The binder covered a surface of a GNAT family acetyltransferase from Halomonadaceae that ran from a helical stretch across neighboring loops and strands, mixing exposed backbone with aromatic and charged side chains. All structures and binding effects described here are model predictions, not experimental findings.

Target sequence: MEIVPLADKKEFIAELAELHHAEWTHLNPSLTLEGRAEAIAESAGREGIPSIFIAVSGSQLVGSAALVQSDMDTKPDLSPWLAAVYVKEGFRHQGIATELIARCEDEAIRSHANTWYLYTEFASRLYEKLGWRHMERCEYKGVTVDVMCKQIAS

Starting 73-residue minibinder: SLSPEEQRRLKAKMSPAAREVPDEYVDQYRRGEITPSVIMRLGLEMMKPKLDPEALKAARKELHAFLRELADD

The predicted pose of the binder on its target:
Amino acid sequence: MEIVPLADKKEFIAELAELHHAEWTHLNPSLTLEGRAEAIAESAGREGIPSIFIAVSGSQLVGSAALVQSDMDTKPDLSPWLAAVYVKEGFRHQGIATELIARCEDEAIRSHANTWYLYTEFASRLYEKLGWRHMERCEYKGVTVDVMCKQIAS
Amino acid sequence: SLSPEEQRRLKAKMSPAAREVPDEYVDQYRRGEITPSVIMRLGLEMMKPKLDPEALKAARKELHAFLRELADD
């Protein structure tokens, strides 16, 4: 299993868009699959912000994570964000998300970020174990989320 | 961490339509066999024909909150 920039494996954009669409359409119900693929392509910087990293096992896409400038439109002053953390069914509980997040953190460090942010519907305990601190519980896009932050080690 | 009894108690707090989400789906979710997104979509499809739009919005929030409690398990 290896972690690489999506920019180096652009053949996976279409599959990644399908996986993300199935996972997060409820947060953006008007976003089409095509629109999501375009957004992924636009965010697939090889480095810096934005960038997308994928986990590949053999020739199979198994997960993703993204470092982006903005993720919550209601919090425009917070940047950067860890976003789009996903691990494919059947590959969970093997530390893949942890490795993807660590790769994004390395990129955030290279970008000289002091603090980075995320919001999550269901994974706050995972992020707490990874050293993320709770900031706020709020309503976003019709559901309750936890907004969390972590100090960037430099 | 939630016992089967605690899970049933939490489910019982939901509206009748939201409680109709099959226990099999909930168990699959807890085992990591389906994602939160999949169980939300399946549950909403089951509830949609039974509820008007305002009641469906409320039931969606109830199901989401229930799944959040299970995820903290």

At the start, the binder's third helix lay against target Ala22, Glu23 and Phe122. Its fourth helix also packed on Phe122 and reached the target's charged residues Glu121, Arg125, Glu139 and Asp146. All mutations were made in the binder.

In the first round, predicted affinity after R60Y, K61R and R68I, all in the fourth helix, stood below that of the starting design. Arg60 had only grazed the target, Lys61 had formed a salt bridge with target Glu139, and Arg68 had paired with target Asp146 while hydrogen bonding to the backbone of Glu121 and Thr144. Isoleucine cannot make those polar contacts, a plausible cost, but the variant could not be placed reliably on the target.

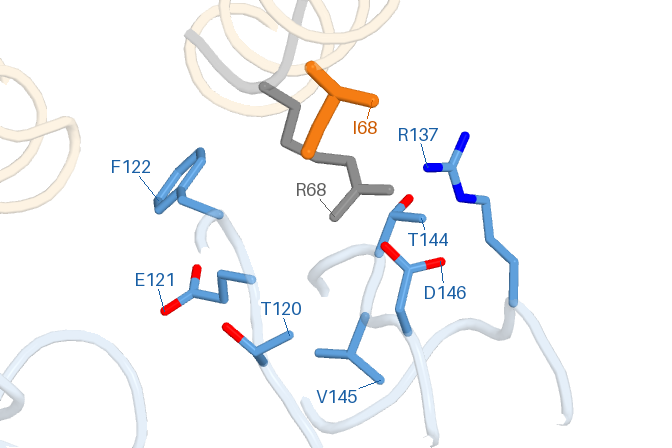
R68I near target Glu121, Phe122, Thr144 and Asp146, with the old side chain gray, the new one orange and target residues blue. Each close-up shows one of several predicted models, with close polar atoms joined by dashes; the discussion ignores those that don't recur across predictions.

S37A with H64N yielded a binder predicted to grip the target less firmly than the starting design. Ser37, in the third helix, had hydrogen bonded to the backbone of target Ala22 and Glu23. His64, in the fourth, had hydrogen bonded to target Glu121 and packed on Phe122 and Val143. The new binding mode was uncertain, and losing either the hydroxyl or the ring could have been responsible.

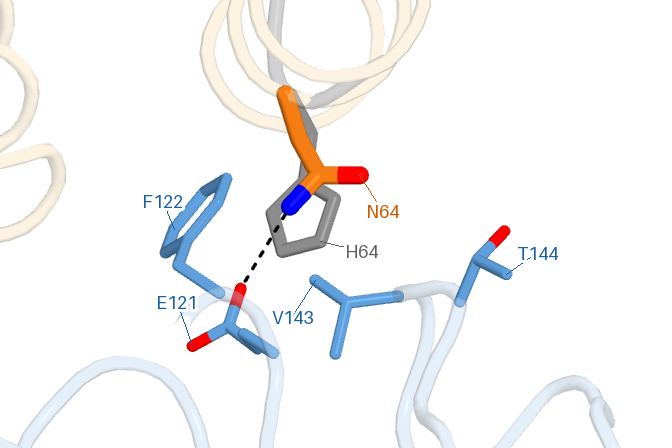
H64N near target Glu121, Phe122 and Val143.

The next mutation was R41M, in the third helix, and the predicted result was a large improvement. Arg41 had hydrogen bonded to the backbone of target Ala22, whereas Met41 packed on target Thr25 and His26. Binder Ser37 gained backbone partners in those same residues, and binder Thr35 bonded to the Ala22 backbone, suggesting that the helix had settled differently. This became the best design so far.

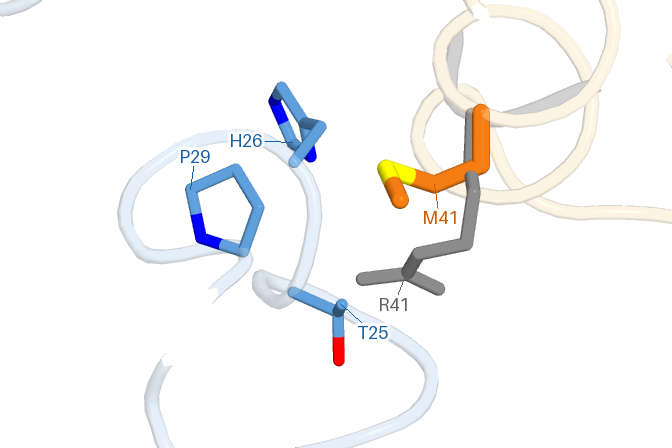
R41M near target Thr25 and His26, with the old binder laid onto the new pose.

S37G and V38F, also in the third helix, were evaluated together, and the prediction was favorable. Gly37 gave up serine's bonds to target Thr25 and His26 and bonded to Glu23 through its own backbone. Phe38 only brushed target Ala22, where valine had made no steady contact. Binder Thr35 switched its hydrogen bond to target Glu23, and binder Leu44 packed on target His26. Removing a side chain may have let the helix sit closer, and both mutations were carried forward.

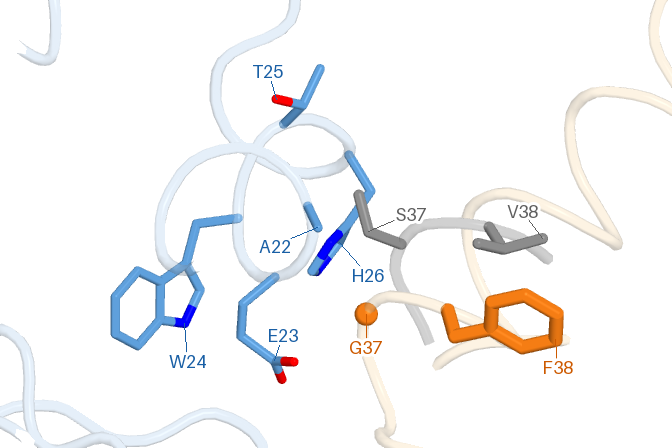
S37G and V38F near target Ala22, Glu23, Thr25 and His26.

The computed outcome of D52G was essentially no change. Neither residue at this loop position made steady contact with the target, and the mutation was not kept.

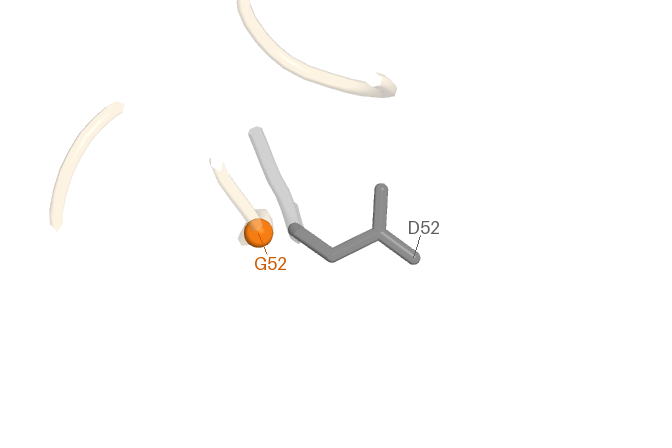
D52G, with no target residue close enough to be drawn.

Predicted affinity after F38V, M41R and M46R, all in the third helix, stood about level with that of the best design so far. Val38 and Arg41 packed on target Ala22, and Arg41 regained its backbone hydrogen bond there. These contacts may have offset the loss of methionine's packing and of the bond from Gly37 to target Glu23. Position 46 stayed clear of the target, and the variant was set aside.

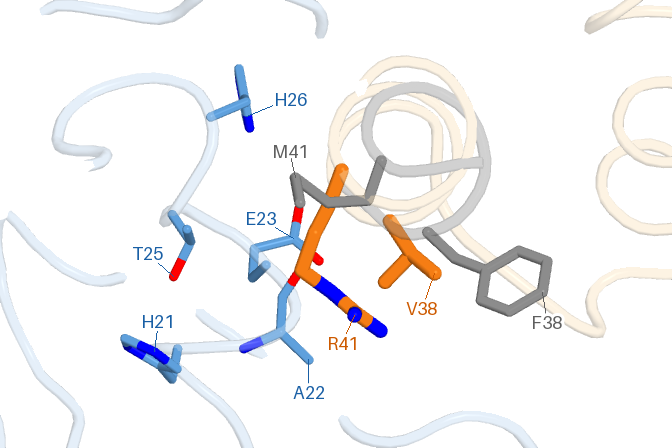
M41R and F38V near target Ala22, Thr25 and His26.

Q7E with F38V and M41R yielded a binder predicted to hold the target more firmly. Positions 38 and 41 made the same exchange as in the previous round, and binder Asp72 added packing on target Arg125. Position 7, in the first helix, made no steady contact as either residue, so the contacts did little to explain why the two rounds differed. This became the best design so far.

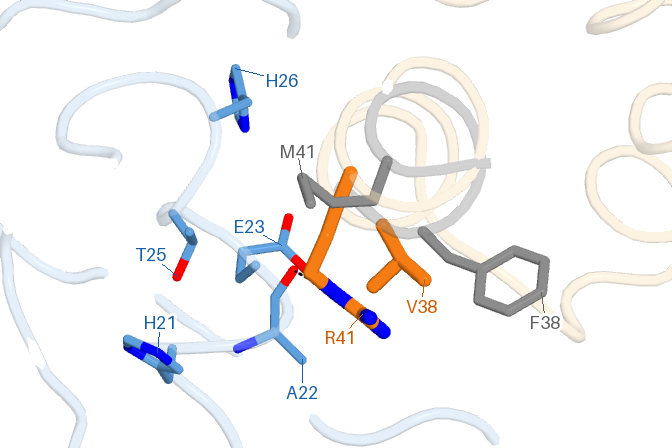
M41R and F38V near target Ala22, Glu23, Thr25 and His26.

T35W and R68N were then introduced, and predicted binding declined sharply. Thr35, in the loop before the third helix, had hydrogen bonded to target Glu23. Tryptophan may have been too bulky there, and asparagine lacks the reach and charge that Arg68 offered target Asp146, but no dependable model of the complex emerged.

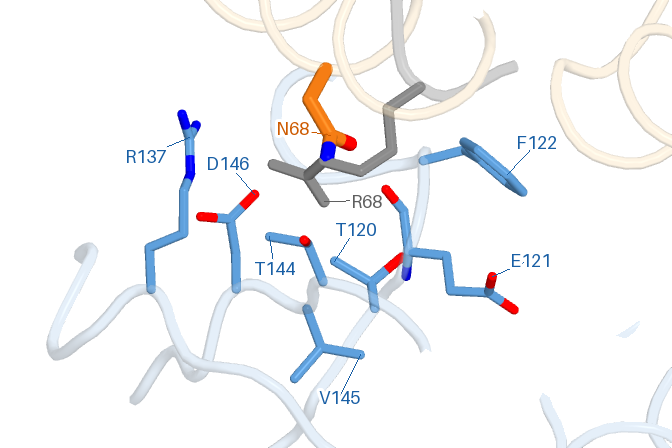
R68N near target Glu121, Thr144 and Asp146.

G37L, R68Y and D72N were assessed together, and the prediction was strongly unfavorable. Leu37 packed on target Glu23 and Phe122, which glycine had only skimmed, but binder Thr35 and Val38 lost their contacts with Glu23 and Ala22, as though the helix had been pushed aside. Tyr68 hydrogen bonded to target Arg137 and Asp146, without arginine's salt bridge or backbone bonds. Near the binder's C terminus, Asn72 bonded to target Ser124 but gave up the salt bridge to Arg125. The new contacts apparently did not replace the old.

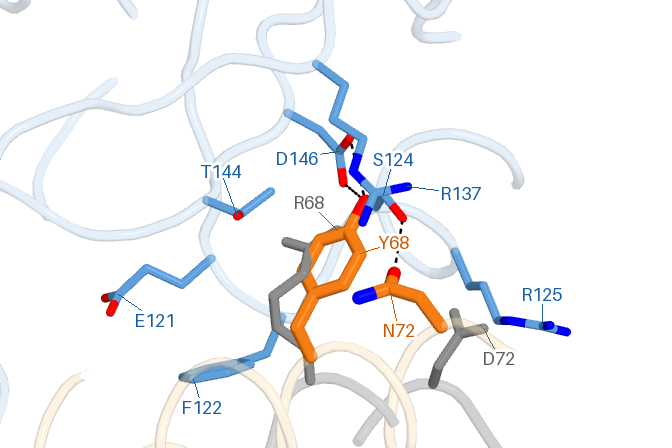
R68Y and D72N near target Ser124, Arg125, Arg137 and Asp146.

The modelled outcome of E33R with R68I was a large loss. Glu33, in a loop, had made only glancing contact with target Glu89, so removing the polar contacts of Arg68 seemed the likelier cause, although the variant's position on the target was unresolved.

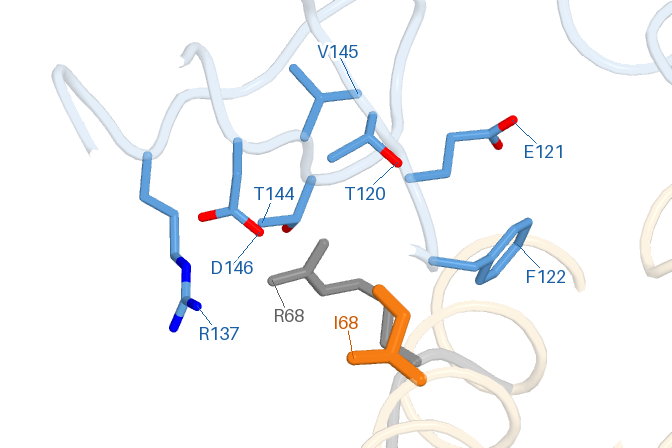
R68I near target Phe122, Thr144 and Asp146, with the variant laid onto the earlier design's pose.

Predicted affinity after E33K and R68L stood far below that of the best design so far. The variant again lacked a reliable pose. A positive charge near target Glu89 evidently did not make up for a hydrocarbon side chain facing target Asp146.

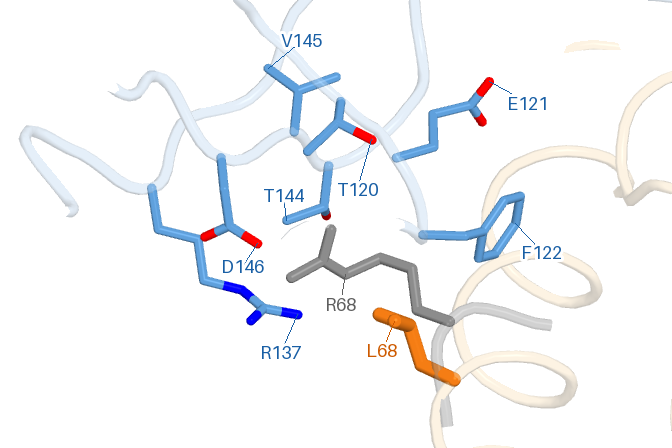
R68L near target Phe122, Thr144 and Asp146.

A71E, in the fourth helix, yielded a binder expected to grip less firmly. Glutamate still packed on target Phe122, but binder Thr35 and Asp72 lost their packing on target Glu23 and Arg125. A larger, charged side chain probably fitted against the aromatic ring less well than alanine.

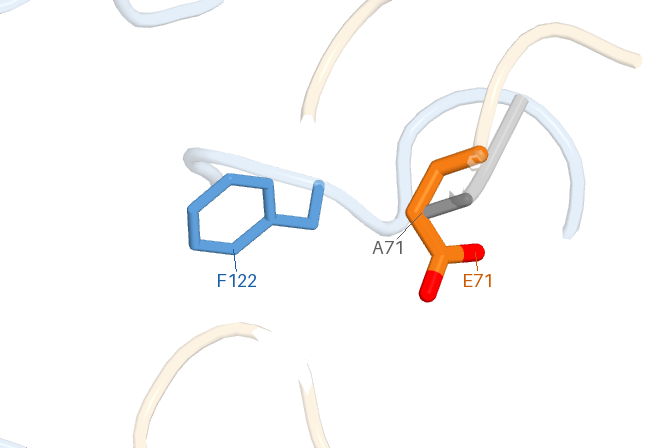
A71E beside target Phe122.

R41M was next combined with R68L, and the computed result was a steep decline. Met41 again left target Ala22 to pack on Thr25 and His26. Leu68 preserved the packing on target Phe122 and Thr144 but lost the salt bridge and backbone hydrogen bonds. Since methionine had served well earlier, this suggested that packing alone was insufficient at position 68.

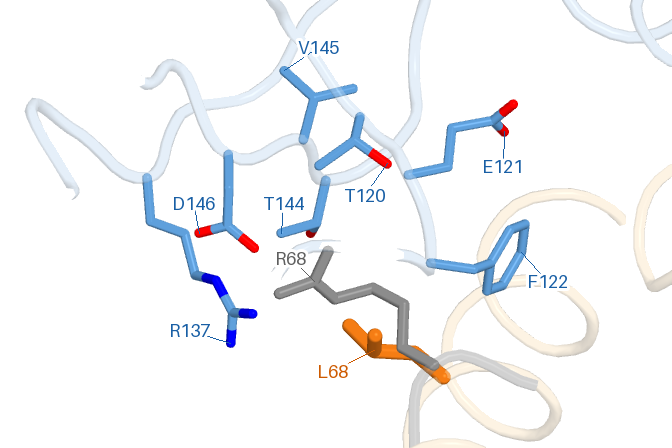
R68L beside target Phe122, Thr144 and Asp146.

H64Y, R68T and D72Q were evaluated along the fourth helix, and the prediction was highly unfavorable. They enlarged the ring beside target Glu121 and removed the charges that had paired with target Asp146 and Arg125. No trustworthy pose was obtained, and the separate effects could not be distinguished.

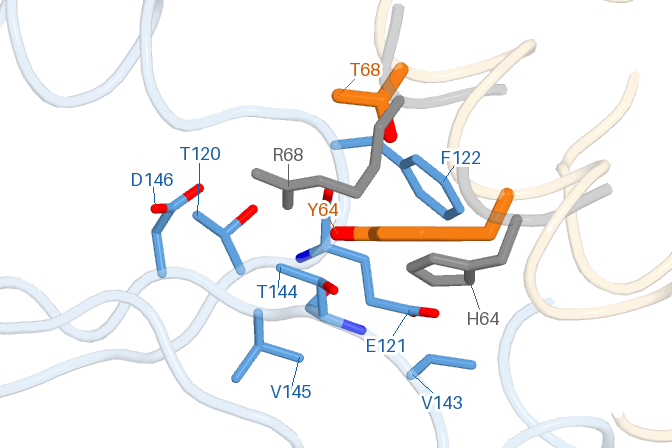
H64Y and R68T near target Glu121, Phe122, Val143 and Asp146, with the variant laid onto the earlier design's pose.

The predicted outcome of R41Q with K48E, both in the third helix, was a large loss. Gln41 left target Ala22, packed on Thr25 and His26 and bonded to the His26 backbone. Binder Gly37 regained its bond to target Glu23, but binder Thr35, Val38 and Asp72 lost packing. Position 48 made no steady contact either way. Because Met41 had packed in the same place successfully, the contacts did not fully explain the result.

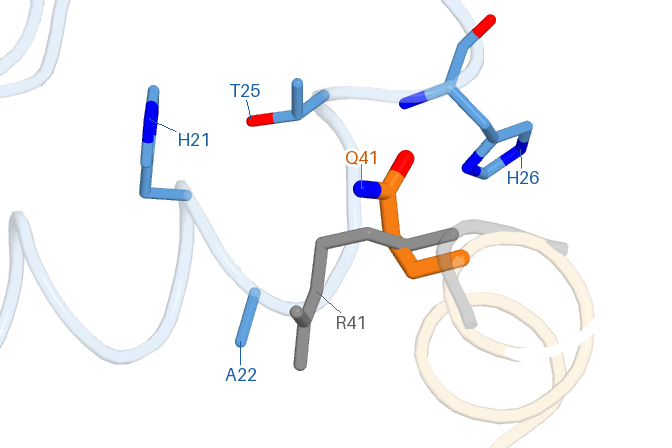
R41Q near target Ala22, Thr25 and His26.

Predicted affinity after D72E and D73Q, at the C terminus, stood roughly level with that of the best design so far. Glu72 lost aspartate's salt bridge and close contact with target Arg125, while position 73 stayed at that residue's fringe. The bridge thus appeared dispensable, and the mutations were not kept.

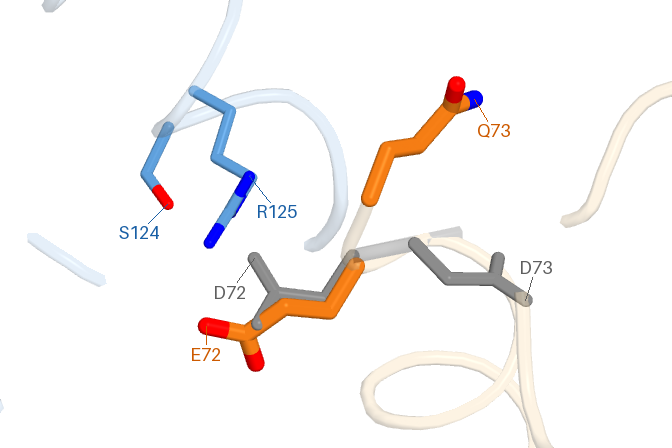
D72E and D73Q near target Ser124 and Arg125.

E33Q, V38T and L67F yielded a binder predicted to grip far less firmly. Gln33 remained peripheral, and Phe67 packed on target Phe122 as leucine had. Thr38 left target Ala22 to hydrogen bond with Glu89, while binder Thr35 moved from target Glu23 toward Glu89 and Arg92. The binder appeared to have shifted, whether drawn by the new hydroxyl or pushed by the larger ring.

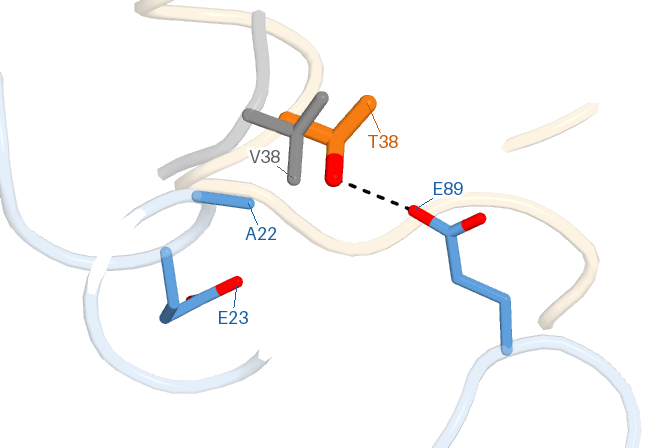
V38T near target Ala22, Glu23 and Glu89.

The best design overall came from the seventh round. It had a confidently modelled interface and was predicted to bind far better than the start, although reversions at positions 38 and 41 left only Q7E and S37G as differences.

Final sequence: SLSPEEERRLKAKMSPAAREVPDEYVDQYRRGEITPGVIMRLGLEMMKPKLDPEALKAARKELHAFLRELADD

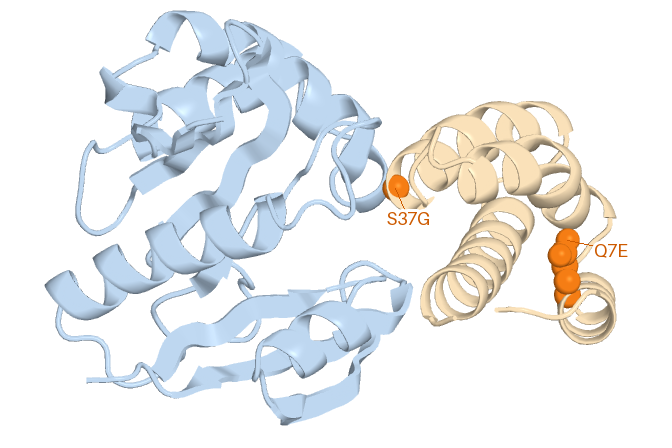
The final complex, with the target pale blue, the binder pale orange and side chains that differ from the start as orange spheres.

The predictions favored a binder that held two patches of this target. On the first, formed by target Ala22 to His26, they favored Thr35 bonding to Glu23, glycine at 37, a nonpolar residue at 38, and arginine or methionine at 41, with binder Met40 and Leu44 packing on His26. On the second, binder Pro36, His64, Leu67 and Ala71 surrounded target Phe122, flanked by Lys61 pairing with target Glu139 and Arg60 bonding to target backbone.

The most consistent preference was for Arg68, whose long, positive side chain reached both target Asp146 and nearby backbone. Every variant replacing it was predicted to bind worse, though each carried other mutations. The predictions also disfavored glutamate at 71 and, in combinations only, bulk at 35 or 37, threonine at 38, glutamine at 41 and replacement of His64. Loop position 52 and conservative changes at the C terminus mattered little.